Student: The target is a bacterial DUF2780 domain-containing protein: MSSFDIKEKTLDLIELLIKKLGINHQQAMGGAGLILQVAKDKLDGSDFSELAKHISGLDDILAAAPKSGGLMGSLGGLASGLGGGGDKIAMMTKLAGGFSKLDLGTDMIMKFFPVIETYFRKKGDDALDSVLNKITNKFG

The starting minibinder is: MSERERRRRIRRIVRRIVRRAKRRGSPIARLVVILALFREIMRRRGPSLAEGFELFFELLDGLAA

Predicted complex (target, then binder):
């Protein structure tokens, strides 16, 4: 008996996004790249390095994130005048611009997160399912 | 319950869950817990790009603190 019968359990992140969301490869790469760049910027380096071990082609995915440099100049000046929330506003503008370049609407963007959850859930141990069920029950 | 009171209750629940994940979780488990919290909170709010990424930033910041 070969392992071909269970090959779909080993879909990489991009293949899973394409399959679950019905998007093209560029949209999956770029969208995942934008979200993973946020995770890279926010997590400490050791935590992100452990996650990176489970993401095939991570450097290519991060490189596929669209750049939206024109928006930074306009909002960077405005954000410095607003105070406390300026960093968030600049990041939101980059993300919105990046997703717009990928032709991804808000509803589709928000669907990336459950797919990424599913991907990493398969990489975790069985104890993780119990914790996740408890979270659902507390909110449900 | 008012919307403000609901937000405060949810914030307290989230901090407790994130703190436990920081203590006991692998990096994969921590990320999955954050994503599950995101899913459950956004299910109640409905989709908003700004609110979604603001929540994601806040959850990731909770792990880094």
């Amino acid at each position: 008996m070969s392992s071909f019968d269970i090959k779909e359990k080993t879909l990489d992140l991009i293949e899973l996004l394409i399959k679950k969301l019905g998007i093209n490869h560029q949209q999956a790469m770029g969208g995942a790249g934008l979200i993973l760049q946020v995770a890279k910027d926010k997590l400490d380096g050791s935590d992100f390095s452990e996650l990176a071990k489970h993401i095939s082609g991570l450097d290519d995915i991060l490189a596929a994130a669209p750049k939206s440099g024109g928006l930074m100049g306009s909002l960077g000046g405005l954000a410095s005048g607003l105070g406390g929330g300026g960093d968030k506003i600049a990041m939101m503008t980059k993300l919105a611009g990046g997703f717009s370049k990928l032709d991804l609407g808000t509803d589709m963007i928000m669907k990336f997160f459950p797919v990424i959850e599913t991907y990493f859930r398969k990489k975790g141990d069985d104890a993780l399912d119990s914790v996740l069920n408890k979270i659902t029950n507390k909110f449900g | 319950m008012s919307e403000r009171e609901r937000r405060r209750r949810i914030r307290r629940i989230v901090r407790r869950i994130v703190r436990r994940a920081k203590r006991r979780g692998s990096p994969i488990a921590r990320l999955v817990v954050i994503l599950a919290l995101f899913r459950e909170i956004m299910r109640r709010r409905g989709p908003s790009l700004a609110e979604g990424f603001e929540l994601f930033f806040e959850l990731l910041d909770g792990l880094a603190a």

All structures and binding effects here are computational predictions, not experimental measurements.

What does I to A at binder position 28 do?

Tutor: Predicted binding is sharply reduced, and no reliable complex emerges. I28, in the binder's second helix, rests against target H54, F120 and K123. Alanine is probably too small to fill that space.

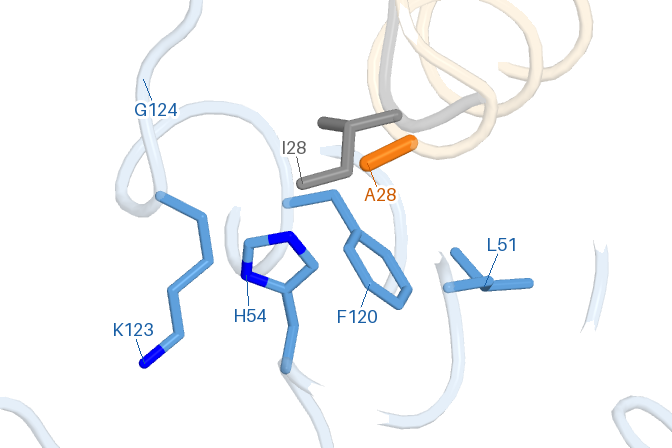
I28A near target H54, F120 and K123, with the old side chain gray, the new one orange and target residues blue. These views use one predicted model apiece and draw its polar contacts as dashes; the text follows the consensus of the predictions, so the two can differ.

Student: What about P to Q at position 27 with E to D at position 54?

Tutor: This candidate greatly reduces predicted binding and has no dependable pose. Binder P27 sits against target D47, E50 and L51, while E54, in the third helix, forms a salt bridge with target K88. Losing proline's rigidity or shortening the acid could each matter.

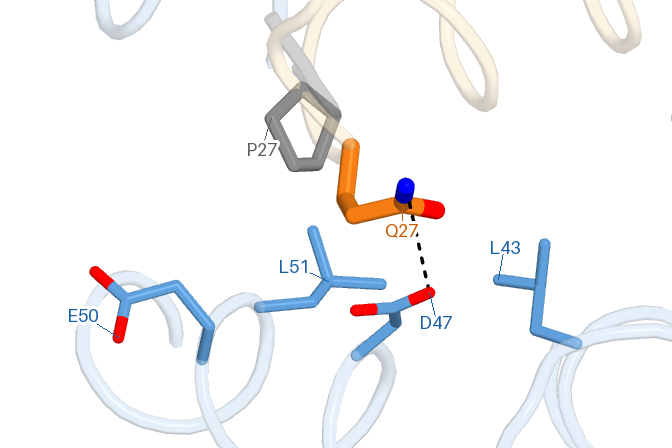
P27Q near target D47, E50 and L51.

Student: And I to V at position 28?

Tutor: Predicted binding is essentially unchanged, so the incumbent stays. Valine keeps target F120 and K123 and trades H54 for L51. Unlike alanine, it seems to retain enough branched hydrophobic bulk.

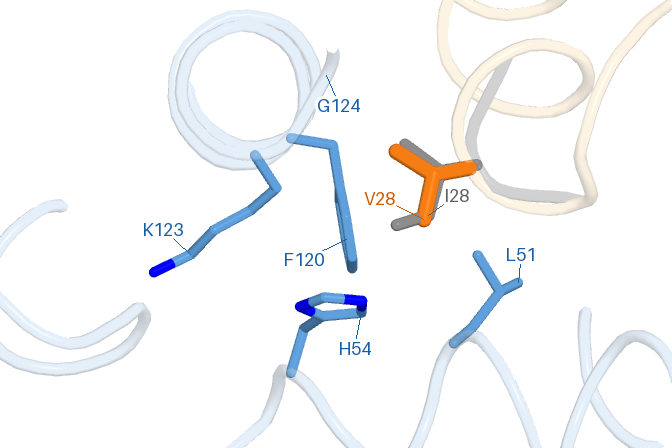
I28V among target L51, H54, F120 and K123.

Student: How do F to Q at position 56 and L to I at position 63 fare?

Tutor: Predicted binding is heavily reduced, leaving the pose uncertain. In the third helix, F56 covers target I35, V38 and F113, and L63 meets target L43. Polar glutamine seems a poor match for that oily patch, though its effect isn't isolated.

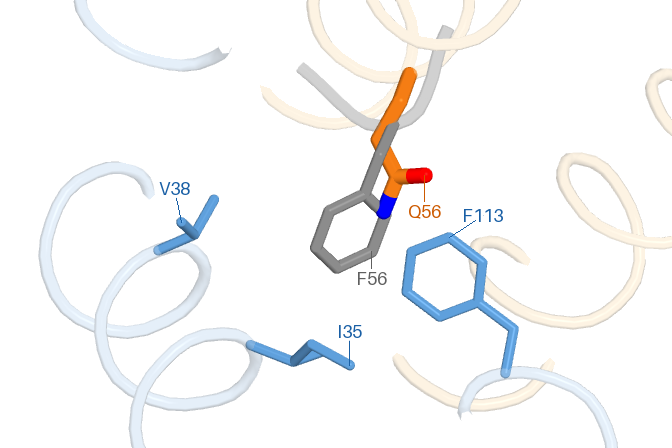
F56Q beside target I35, V38 and F113.

Student: Next is V to T at position 33 with R to L at position 39.

Tutor: Again predicted binding is far lower, with no trustworthy placement. Binder V33 grazes target L128, V131 and I135, and R39 pairs with target E117. Threonine brings a hydroxyl to a nonpolar surface, and leucine cannot form the salt bridge. Either could be responsible.

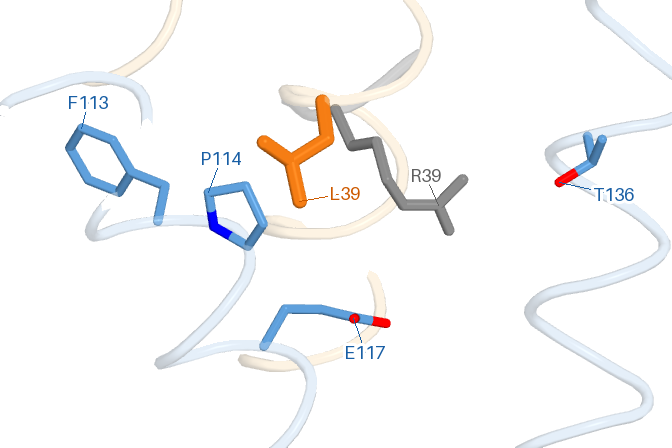
R39L near target F113 and E117.

Student: What of A to Q at position 36 with L to F at position 37?

Tutor: The pair strongly reduces predicted binding, and the complex is unresolved. Both second-helix residues lie against target I135, with L37 also reaching F139. Larger side chains may crowd this region.

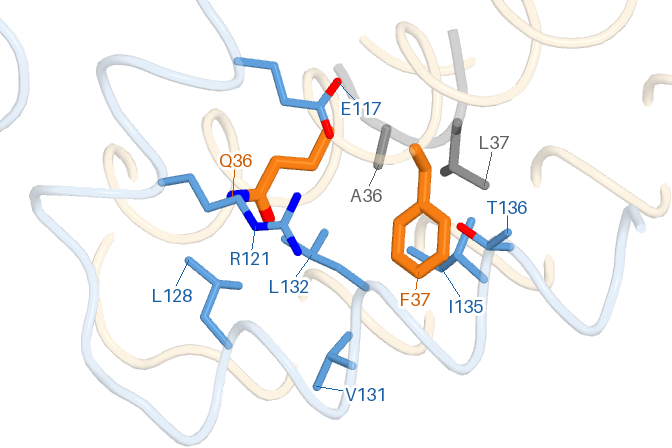
A36Q and L37F overlaid on the incumbent's pose, near target L132, I135 and T136.

Student: And A to G at position 29 with L to I at position 31?

Tutor: Predicted binding is improved, and this becomes the incumbent. Position 29 only brushes target L128, before and after. Position 31 goes from touching target L51 and F120 to L43 and L51. Binder R20, I28 and V33 gain target V131, G124 and L128 respectively, while V32 loses L128. The second helix may settle more snugly, but neither substitution can be credited alone.

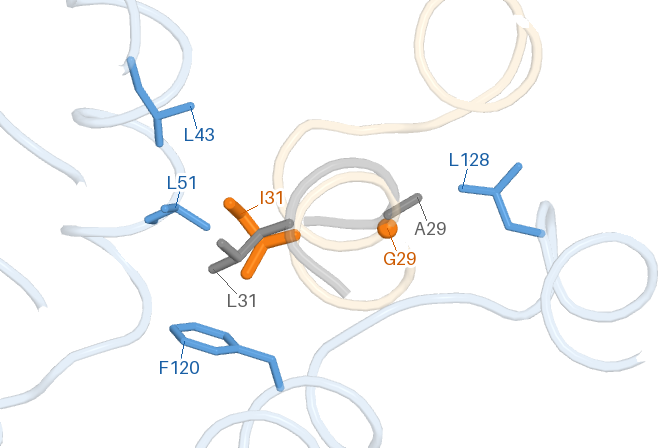
L31I and A29G near target L43, L51, F120 and L128.

Student: What follows from R to Y at position 30 and E to G at position 40?

Tutor: A large reduction in predicted binding. Binder R30's salt bridge to target D47 disappears, and tyrosine makes only glancing contacts. E40 lay against target I135 and F139, whereas glycine hardly reaches F139 and may loosen the helix. Binder I10 and I13 also lose F139.

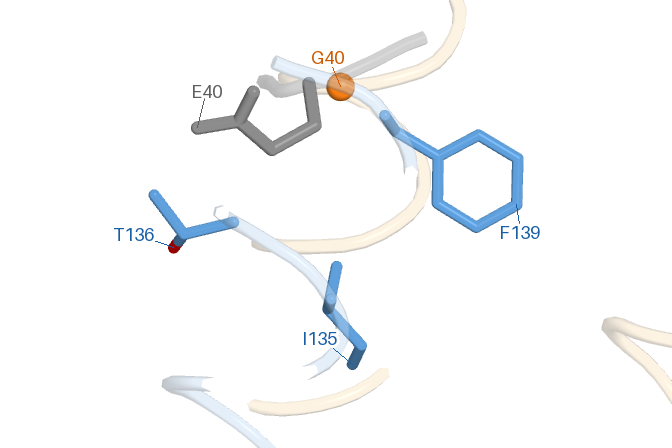
E40G beside target I135, T136 and F139.

Student: How about L to P at position 49?

Tutor: Predicted binding is reduced. Leucine, early in the third helix, contacts target A96 and I109, but proline meets only T106. Binder F53 also loses target I35, so proline may both cover less surface and shift the helix.

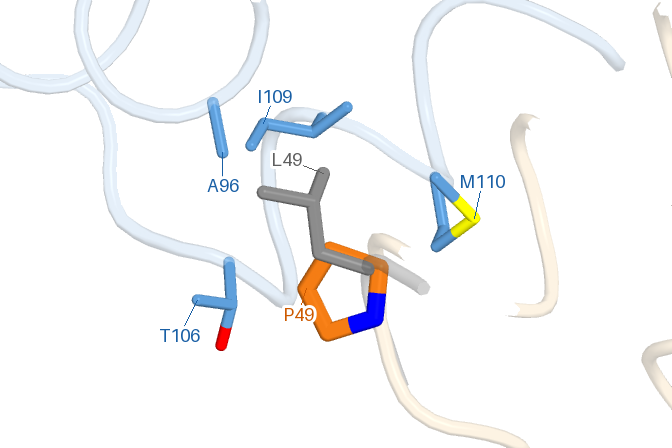
L49P near target A96, T106 and I109.

Student: And I to K at position 13?

Tutor: That reduces predicted binding. Isoleucine, in the first helix, leans on target F139, while lysine instead hydrogen-bonds to the backbone of target K138. The polar contact apparently doesn't repay the lost hydrophobic one.

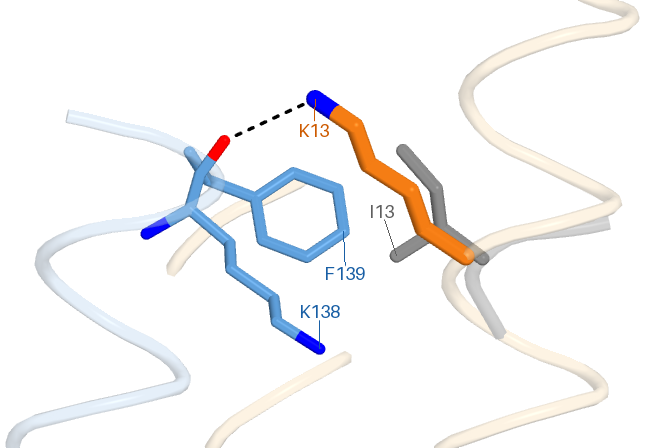
I13K beside target K138 and F139.

Student: What does L to R at position 35 give?

Tutor: Predicted binding is drastically reduced, with no convincing pose. Binder L35 nestles against target I116 and E117. Although that glutamate offers an opposite charge, the site probably needs a compact nonpolar side chain.

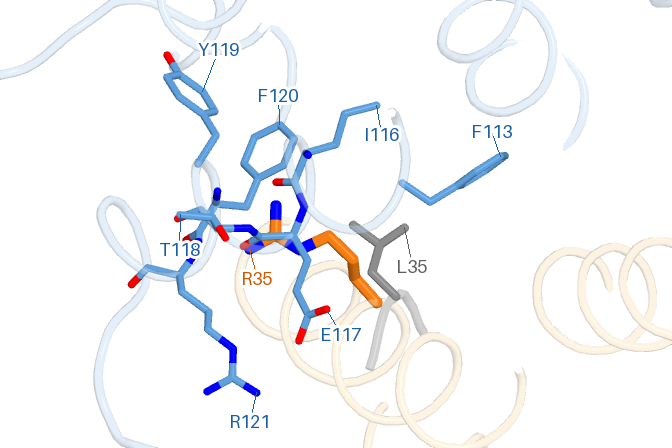
L35R overlaid on the incumbent's pose, near target F113, I116 and E117.

Student: And V to A at position 33?

Tutor: Predicted binding is much reduced. In the incumbent, valine fits against target L128, V131 and L132, whereas alanine only skims that surface. Binder A36 also loses target I135. Valine's extra methyl groups seem important for filling this patch.

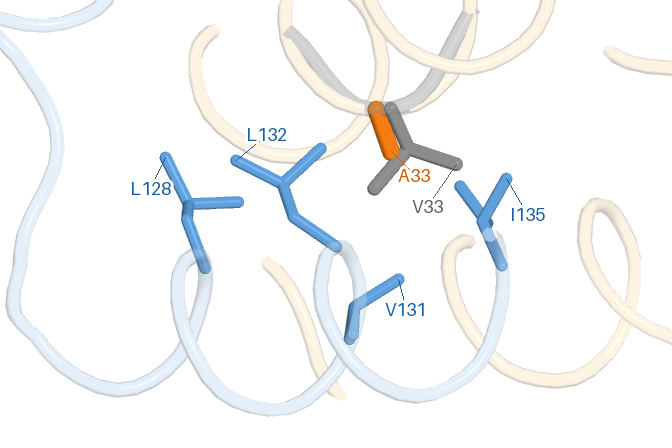
V33A among target L128, V131, L132 and I135.

Student: What about R to S at position 43 with E to W at position 54?

Tutor: Together they reduce predicted binding. Binder R43 hydrogen-bonds to the backbone of target F139, while serine makes no lasting contact. Tryptophan keeps E54's contact with target K88 and M92 but forfeits the salt bridge. Binder D61 picks up K88, apparently without making up for these losses.

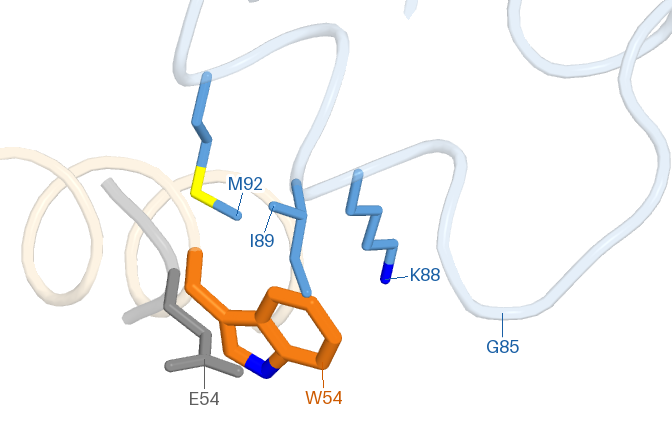
E54W near target K88 and M92.

Student: And A to E at position 21 with D to A at position 61?

Tutor: Here predicted binding is steeply reduced. Position 21, in the first helix, goes from grazing target L128 to placing an acid against nonpolar V131. Alanine at 61 gives up the salt bridge with target K42. Both are plausible costs.

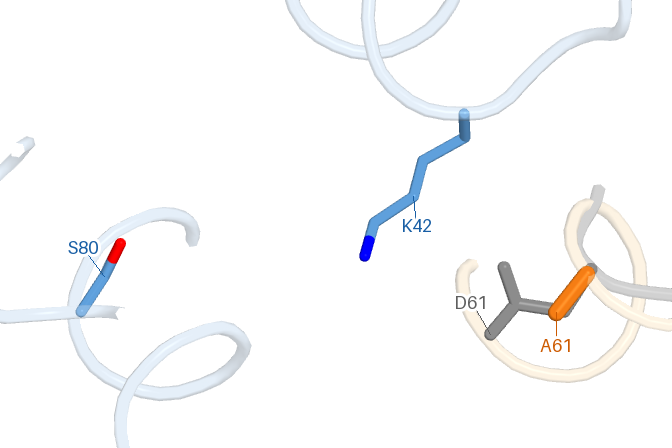
D61A near target K42 and S80.

Student: What happens with F to I at position 57?

Tutor: Predicted binding is improved, making this the incumbent. Phenylalanine spans target V38, K42, M91, M92 and L95, while isoleucine keeps the methionines and adds K88. Binder L49, F53 and V14 gain target T106, A96 and F139 respectively. The smaller side chain may let the third helix seat better. Binder R20 also leaves target K134, possibly easing charge repulsion.

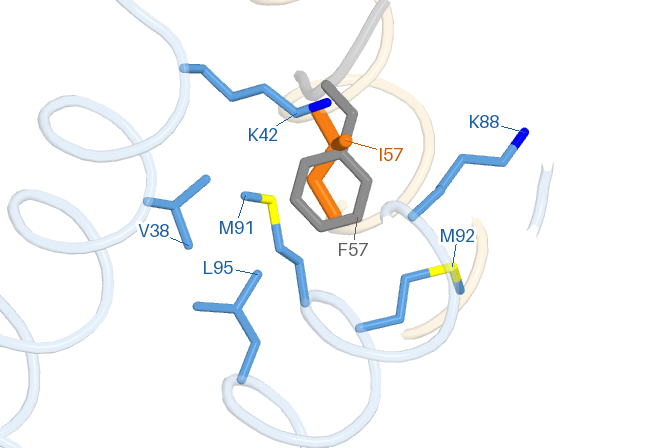
F57I near target V38, K42, K88, M91, M92 and L95.

Student: And D to E at position 61?

Tutor: Predicted binding is about the same, and the incumbent remains. Both acids form the salt bridge with target K42, suggesting that charge matters more than length here.

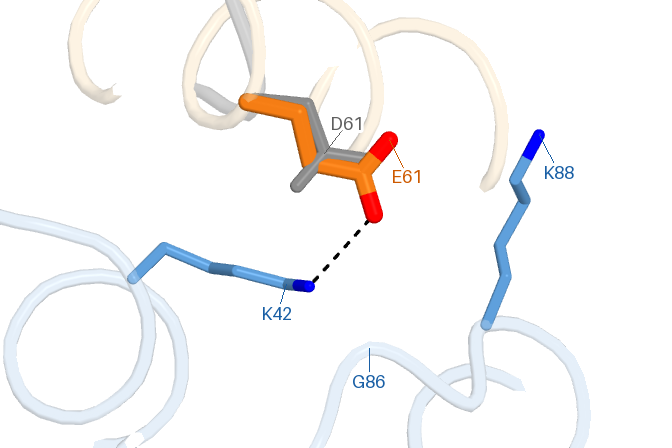
D61E near target K42 and K88.

Student: Which design is best overall?

Tutor: The one carrying A to G at position 29, L to I at position 31 and F to I at position 57. Its modelled interface is confident, and predicted binding is greatly improved over the start.

Its sequence is: MSERERRRRIRRIVRRIVRRAKRRGSPIGRIVVILALFREIMRRRGPSLAEGFELFIELLDGLAA

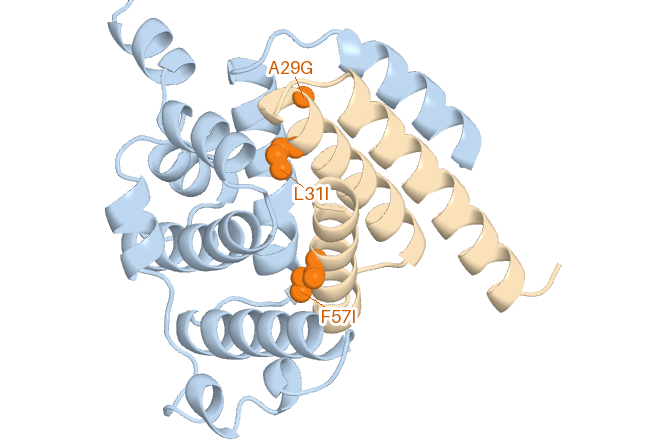
The final complex, with the target pale blue, the binder pale orange and side chains differing from the start as orange spheres.

Student: What does this target want from a binder?

Tutor: The predictions favor well-fitted hydrophobic side chains. On the binder, that means isoleucine or valine at 28 against target F120, valine at 33 by L132, leucine at 35 by I116, isoleucine at 13 on F139, and leucine at 49 by I109. Binder F53 and F56 cover the nonpolar surface around target I35, L95 and F113. At 57, isoleucine beats phenylalanine, and G29 with I31 is favored as a pair.

Charged partners complete the interface: binder R30 with target D47, R39 with E117, E54 with K88, and either acid at 61 with K42. Every candidate removing one fares worse, though always alongside another substitution.

The predictions argue against alanine at 28 or 33, positive charge at 13 or 35, and proline at 49. With less certainty, they also discourage a polar residue at 56 and added bulk at 36 and 37.